Substitutions at the interface between a nanobody and a DUF4939 domain

The surface covered by this nanobody is made of several short stretches of helix, the loops beside them and a loop near the end of the target chain. It offers tyrosines, prolines and valines for nonpolar packing, exposed backbone for hydrogen bonding, and a few charged side chains. It belongs to a DUF4939 domain-containing protein from Sphaeramia orbicularis. All structures and binding changes described here are predictions of a computational model, not laboratory observations.

Target sequence: MNQLSVQIAQSSLTQVQVPAQPAEPVPSVSSARVPDEPNIPPPNKYSGNPETCRNFFTQIQLIIEAQPRRFSNDSAKIAYVASLLEGPPLSYFNALLEQESPVARSYSRLCAELKRVYDHPVRGWASGG

Starting nanobody (VHH) sequence: QWQLVESGGGLVQAGGSLRLSCTASGRTLSTLGDGWYRQTAGNEREWVAFILFNGKTNYADSVKGRFTISRDNAKNTVYLQMNSLKPEDTAVYYCARLARLEDEPRPRQYWGQGTPVTVSS

This is the structural model for those sequences.
């Protein structure tokens, strides 16, 4: 009675389709709707100008409200805001992350904090500026 | 009384250099960073440079390689060295500090009054 050793070779045909790319906002789950939500161009990056602070965050909020599938959680919203920061507000956000501040984990708190700092700065002089 | 006071602005020919200073007075509990912004008539204020409390620096693309931000903690002063100046660098330059003062629970942004810089052709 002969016993044969059977070698089972399994070839993996898995294809990693998604190339490694910088952070791109994509929906995590499919919507029941086709086509996708409206394509709204992002605002310019915000670098801390007090005169444009309110408009920047208003534009962010409008985009988030128009794309509820794309922005289904705070993490997605925070990533979007952070991707549009540069210079001092980005450095401040990074400092909040390094300190493990709960502000950096809440979209509403992050937006409120950045507006508190940049929309209404304090002037330390008595000029009629 | 707490203040940020800029100095060092003026008139300079294109290709020239200026050094701006920003000196803070009053008690500061902690400073997270210092920056420079500039504004031309009829336009939005534009960020120029930032130096973090740990010495890391960031620059706007329009000034990278020409401008250098630095800090002297002993003098409570931040500098902007501006080299290879161009007419488009003409603006009022403002310093801004992200800091906690006494009696402030969280950092706030404080501004100086601005110093004008004119770069002639």
């Amino acid at each position: 009675m002969n016993q044969l050793s059977v070698q089972i070779a399994q070839s993996s045909l898995t294809q990693v389709q998604v190339p490694a790319q910088p952070a791109e906002p994509v929906p995590s789950v499919s919507s029941a709707r086709v086509p996708d939500e409206p394509n709204i161009p992002p605002p310019n990056k915000y670098s801390g100008n007090p005169e444009t602070c309110r408009n920047f965050f208003t534009q962010i909020q409008l985009i988030i409200e128009a794309q509820p599938r794309r922005f289904s959680n705070d993490s997605a919203k925070i990533a979007y805001v952070a991707s549009l920061l540069e210079g001092p507000p980005l450095s401040y956000f990074n400092a909040l992350l390094e300190q493990e501040s709960p502000v950096a984990r809440s979209y509403s708190r992050l937006c409120a904090e950045l507006k508190r700092v940049y929309d209404h700065p304090v002037r330390g002089w008595a000029s009629g500026g | 009384q707490w203040q940020l006071v800029e100095s060092g602005g003026g008139l300079v020919q294109a290709g020239g250099s200026l050094r701006l200073s920003c000196t803070a007075s009053g008690r500061t509990l902690s400073t997270l960073g210092d920056g420079w912004y500039r504004q031309t008539a009829g336009n939005e204020r534009e960020w120029v440079a930032f130096i973090l409390f740990n010495g890391k620096t960031n620059y706007a693309d329009s000034v990278k390689g020409r401008f250098t931000i630095s800090r002297d903690n002993a003098k409570n002063t931040v500098y902007l060295q501006m080299n290879s100046l161009k007419p488009e660098d003409t603006a009022v330059y403002y310093c801004a500090r992200l800091a906690r003062l006494e009696d402030e629970p969280r950092p706030r942004q404080y501004w100086g009054q601005g110093t004008p810089v004119t770069v002639s052709s």

Residues are numbered sequentially along each chain, not by an antibody scheme. In the starting model, the binder's framework residues Tyr37, Gln39, Glu44, Arg45 and Trp47 cover the target from Ser47 to Thr52. Binder Phe50 in CDR2 meets target Pro88 and Ser91, while binder Leu32, Leu98 and Pro107 gather around target Tyr92. The end of CDR3 runs along the target between Glu113 and Val122. Each step modifies the reference, meaning the best design so far, and is compared with it.

Step 1 makes the substitution Q109L in CDR3, and the variant ranks far worse than the starting design. Binder Gln109 lies against target Val117, Tyr118 and Pro121, and its backbone forms a hydrogen bond with that of target Val122. Leucine seems a reasonable match for these largely nonpolar neighbours, yet the model finds no reliable placement for the variant, so there are no new contacts to explain the loss.

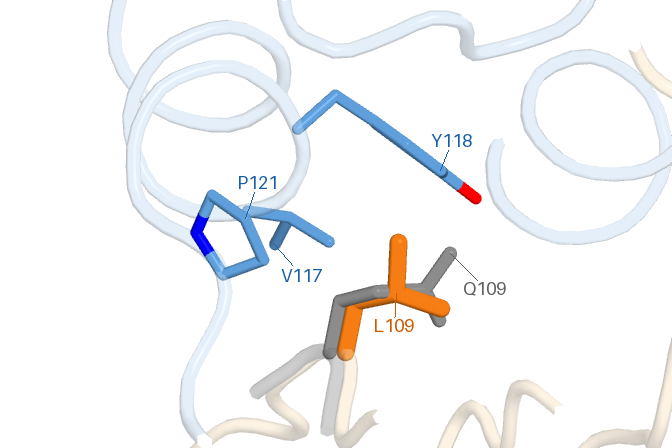
Q109L beside target Val117, Tyr118 and Pro121, with the old side chain in gray, the new one in orange and target residues in blue. Dashes in these pictures mark polar contacts in a single prediction; some don't hold up in repeat predictions, and the text doesn't count them.

Step 2, Q109F, also scores far below the reference. A rigid aromatic ring replaces the flexible amide, and the binding geometry again becomes uncertain. The ring may be hard to fit beside target Tyr118 and Pro121, although no dependable structure shows a clash.

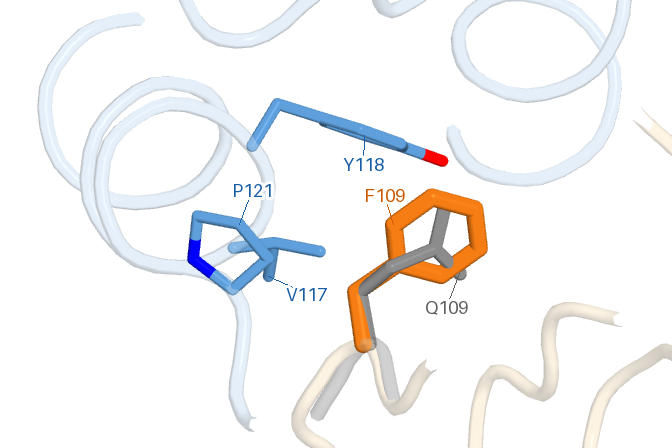
Q109F with target Val117, Tyr118 and Pro121.

Step 3 combines Q109L with Y110I and underperforms badly in silico. Binder Tyr110 rests on target Val122 in the reference, but the variant's contacts cannot be assigned with confidence. Because Q109L alone already causes a large loss in this background, the result says little about isoleucine.

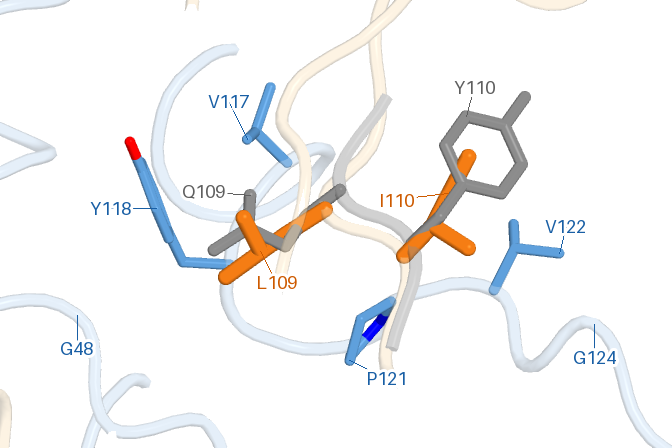
Q109L and Y110I laid onto the reference pose, near target Val117, Tyr118, Pro121 and Val122.

Step 4 introduces R106Y, which leaves the ranking about the same. Binder Arg106 forms a salt bridge with target Glu113 and leans on target Arg116, and tyrosine keeps only the second contact. The hydrogen bond from binder Pro107 to target Arg116 and the contact of binder Gln109 with target Val117 also disappear, as does the close approach of binder Arg108 to the like-charged target Arg116. Reduced repulsion may offset the lost attractions. The starting design remains the reference.

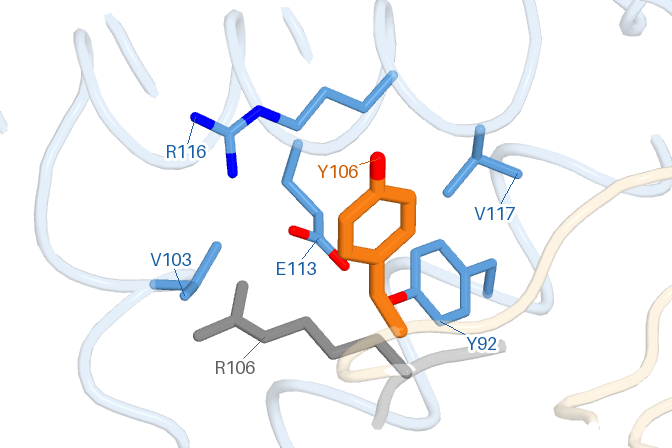
R106Y among target Tyr92, Glu113, Arg116 and Val117.

In step 5, F50Y is predicted to improve binding. Both rings lie against target Pro88 and Ser91, so the contacts do not explain the gain. One possibility is that the added hydroxyl suits a partly polar environment while the ring preserves the packing against proline. The design with Tyr50 becomes the reference.

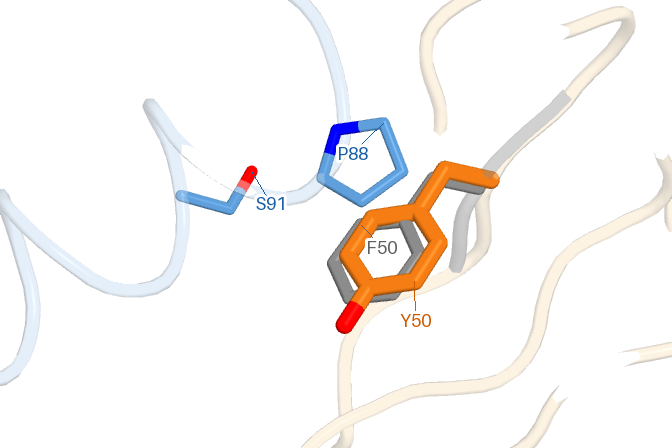
F50Y next to target Pro88 and Ser91.

Step 6 pairs L98K with Y110I, and by the model this variant is far less likely to bind. The substitutions alter the side chains touching target Tyr92 and Val122, respectively, and no trustworthy complex emerges. Placing a charge where leucine meets an aromatic ring could be costly, but the two effects cannot be separated.

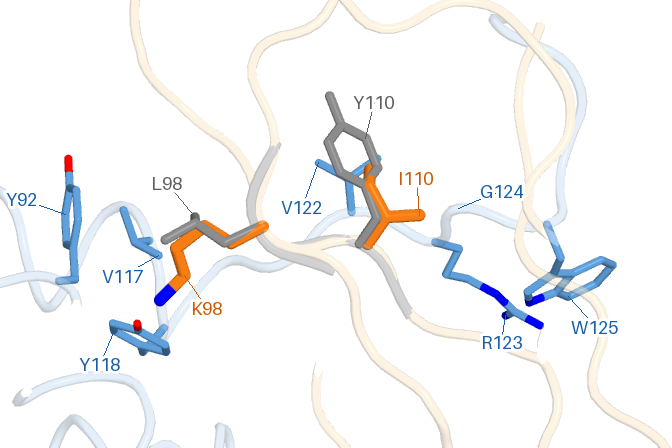
L98K and Y110I laid onto the reference pose, with target residues including Tyr92, Tyr118 and Val122.

Step 7, L98S with P107V, ranks far worse than the reference. Both original residues touch target Tyr92, and the backbone of binder Pro107 also hydrogen-bonds to target Arg116. Serine offers less nonpolar surface than leucine, and valine lacks the ring with which proline restrains a loop. Either change might explain why the model cannot settle on a binding arrangement.

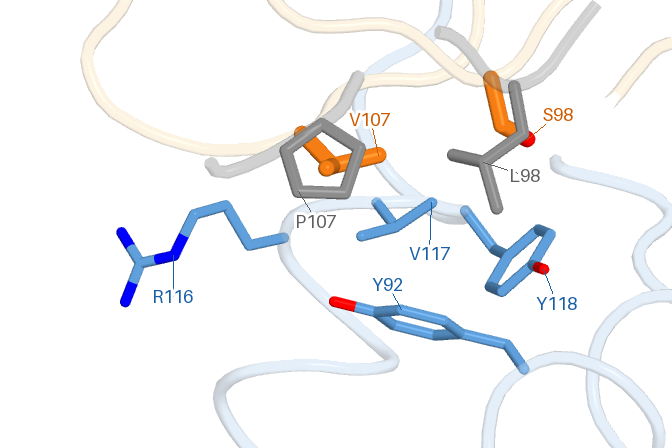
L98S and P107V with target Tyr92, Arg116, Val117 and Tyr118.

Step 8 makes S30D and Q109L together, and the variant outperforms the reference in silico. Binder position 30, in CDR1, has no persistent target contact before or after. Binder Leu109 keeps the packing against target Val117 and Tyr118 and the backbone hydrogen bond to target Val122, but no longer touches target Pro121. A contact between binder Gln113 and target Trp125 is also lost.

Leucine plausibly suits this nonpolar patch, but that cannot be the whole explanation, since the same substitution fares so poorly in step 1. Its effect appears to depend on the background, which now includes Tyr50 and Asp30. Neither new substitution can be credited alone, and both are carried forward with Tyr50 in the new reference.

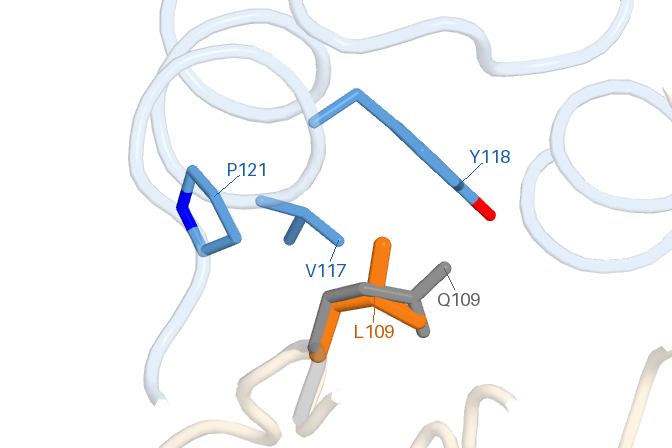
Q109L shown with target Val117, Tyr118 and Pro121.

With T28S, step 9 scores about level with the reference. Neither threonine nor serine at this CDR1 position makes lasting contact with the target, which is consistent with the missing methyl group mattering little. The substitution is not kept.

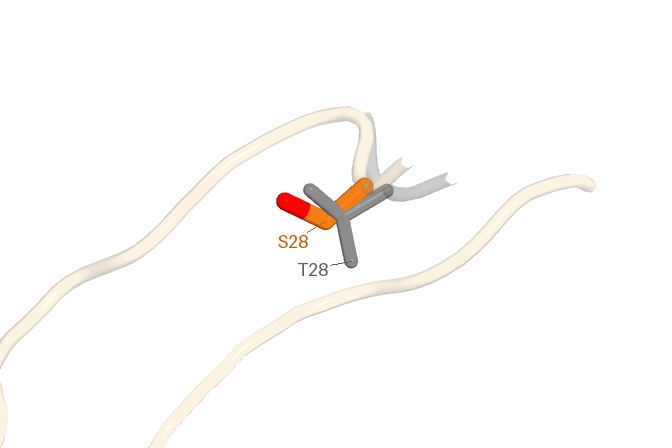
T28S, with no target residue near enough to be drawn.

Step 10 combines L98M and P107Y and is predicted to impair binding severely. The two CDR3 residues that meet target Tyr92 are replaced by a longer, more flexible chain and a bulky ring, and the variant cannot be placed reliably. Together with step 7, this suggests a need for a particular shape here, without showing which position matters more.

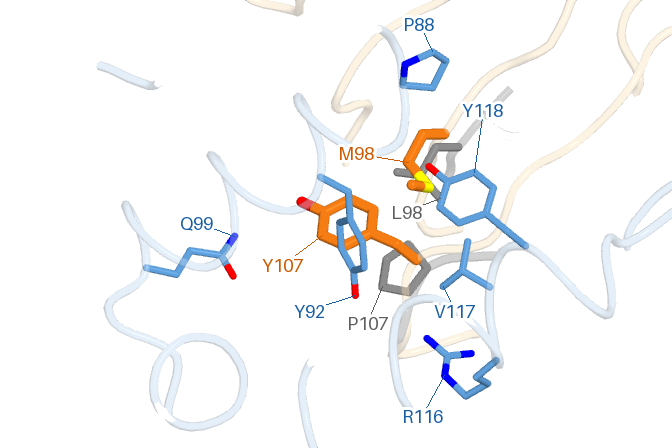
L98M and P107Y near target Pro88, Tyr92, Arg116 and Tyr118.

In step 11, R106H with L109M scores far below the reference. Binder His106 still touches target Arg116 and now lies against target Glu113, but a hydrogen bond replaces the salt bridge to that glutamate. Binder Met109 retains target Tyr118 and the backbone bond to target Val122 while losing target Val117. Step 4 shows that the salt bridge can be lost without a net penalty, at least in the starting background, so the cause may be the reduced packing, the histidine itself or the combination.

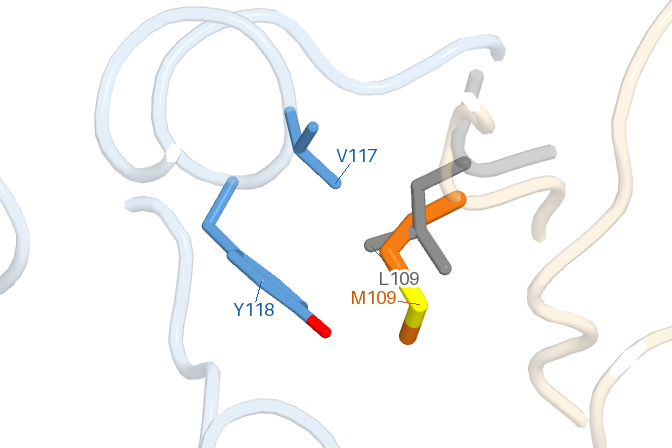
L109M beside target Val117 and Tyr118.

Step 12 introduces L101T and Y110R, with essentially no change in predicted binding. Binder position 101 has no stable target contact in either form. Binder Arg110 gives up the tyrosine's contact with target Val122, which also loses its packing with binder Arg108 and its backbone hydrogen bond with binder Trp111. The contacts do not explain why these losses cost so little. The reference stays as it is.

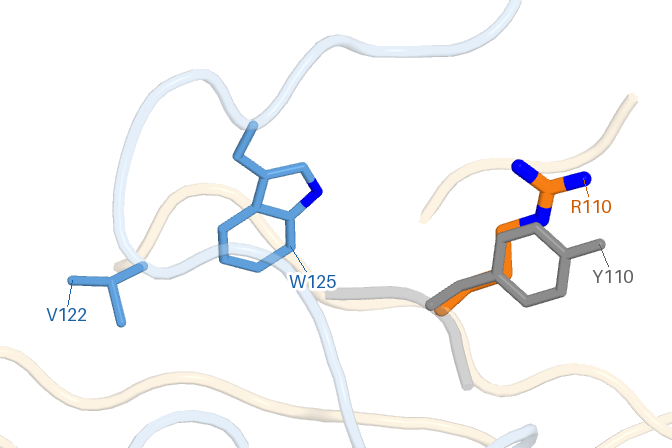
Y110R with target Val122 and Trp125.

Step 13 is the reversion Y50F, and it ranks far worse. With Tyr50 the binder sits against target Pro88 and Ser91, whereas without the hydroxyl its placement becomes uncertain. This single substitution confirms the model's preference for tyrosine. The variant also differs from that of step 1 only by Asp30, so Asp30 alone does not rescue Leu109, which appears to need Tyr50.

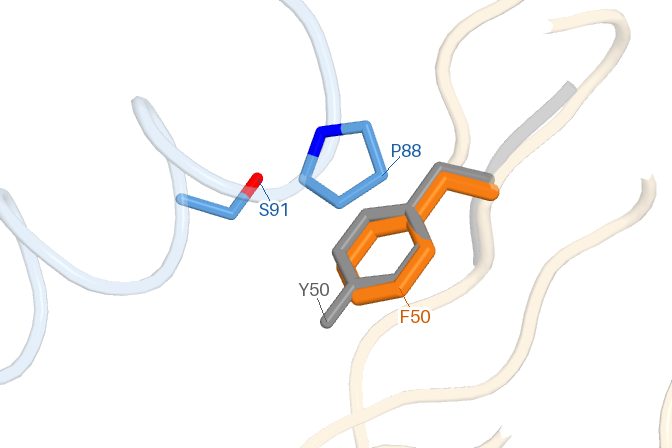
Y50F next to target Pro88 and Ser91.

Step 14 joins Y50F to Y110H and underperforms by a wide margin in silico. Neither the reference's contacts with target Pro88 and Ser91 nor that with target Val122 can be followed into a credible new complex. The reversion is enough to account for the loss, and histidine does not make up for it.

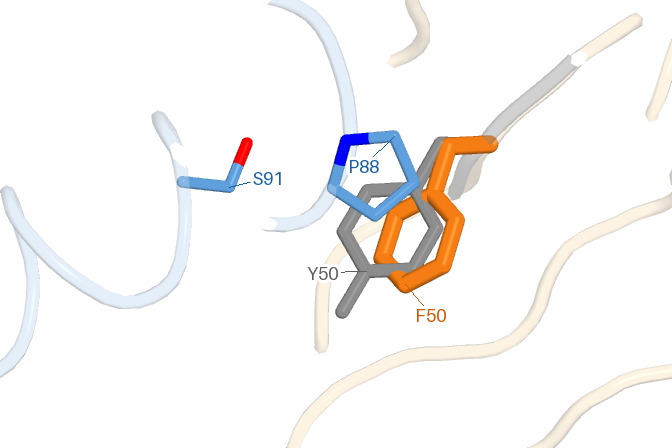
Y50F laid onto the reference pose, with target Pro88 and Ser91.

Step 15, L101G, ranks on a par with the reference and is not carried forward. Neither residue engages the target consistently. Since even removing the side chain makes little difference, this CDR3 position probably contributes little to the interface, in agreement with step 12.

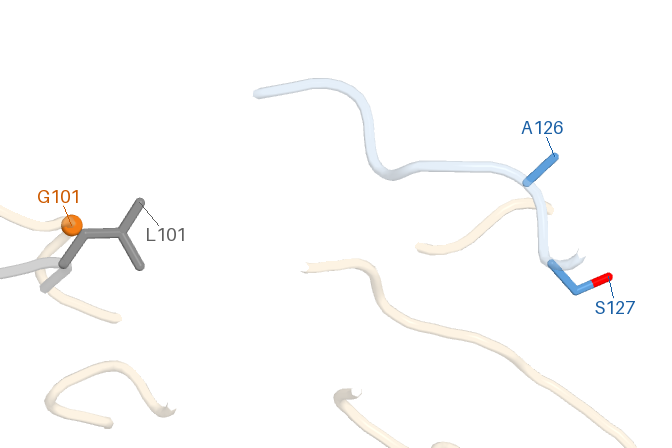
L101G with target Ala126 and Ser127.

Step 16 makes L52Y in CDR2, giving a variant that is much less likely to bind, by the model. Binder Leu52 touches target Ser91. Tyrosine keeps that contact and reaches target Ala95, while binder Gln3 gains a contact with target Trp125. These additions do not explain the decline, though the larger ring may fit awkwardly against the helix. A design can touch more of its target and still rank worse.

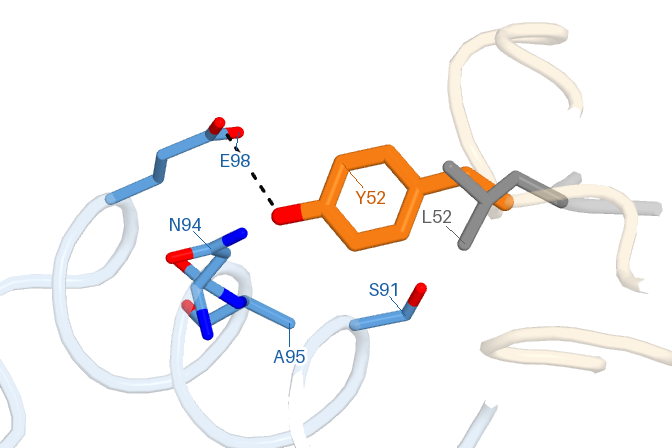
L52Y beside target Ser91, Asn94, Ala95 and Glu98.

The best design overall is that of step 8, carrying S30D, F50Y and Q109L. It ranks far better than the starting nanobody, and its interface is predicted with moderate confidence.

Final sequence: QWQLVESGGGLVQAGGSLRLSCTASGRTLDTLGDGWYRQTAGNEREWVAYILFNGKTNYADSVKGRFTISRDNAKNTVYLQMNSLKPEDTAVYYCARLARLEDEPRPRLYWGQGTPVTVSS

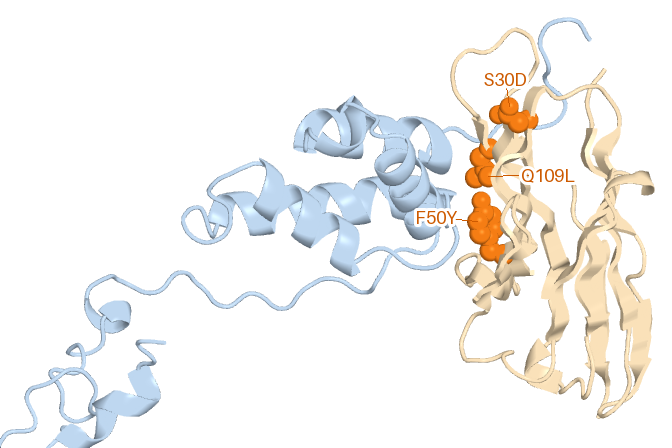
The whole final complex, with the target in pale blue, the binder in pale orange and the side chains that differ from the start as orange spheres.

Against this target, the predictions favor tyrosine at binder position 50, facing target Pro88 and Ser91, a preference isolated in both directions. With that tyrosine present, they favor leucine at binder position 109 against target Val117 and Tyr118, although this gain is seen only together with Asp30. The best design also keeps binder Leu52 on target Ser91, and the nonpolar binder residues Leu32, Leu98 and Pro107 around target Tyr92. Its framework supplies aromatic packing through Tyr37, Trp47 and Trp111, none of which is varied here, and the backbones of its Leu109 and Trp111 hydrogen-bond to target Val122.

Binder positions 28 and 101 appear tolerant, and tyrosine at 106 or arginine at 110 is accepted in the backgrounds tried. The predictions disfavor phenylalanine at 50, especially with leucine or phenylalanine at 109, as well as tyrosine at 52, the pairing of His106 with Met109, and every tested combination that replaces Leu98 or Pro107.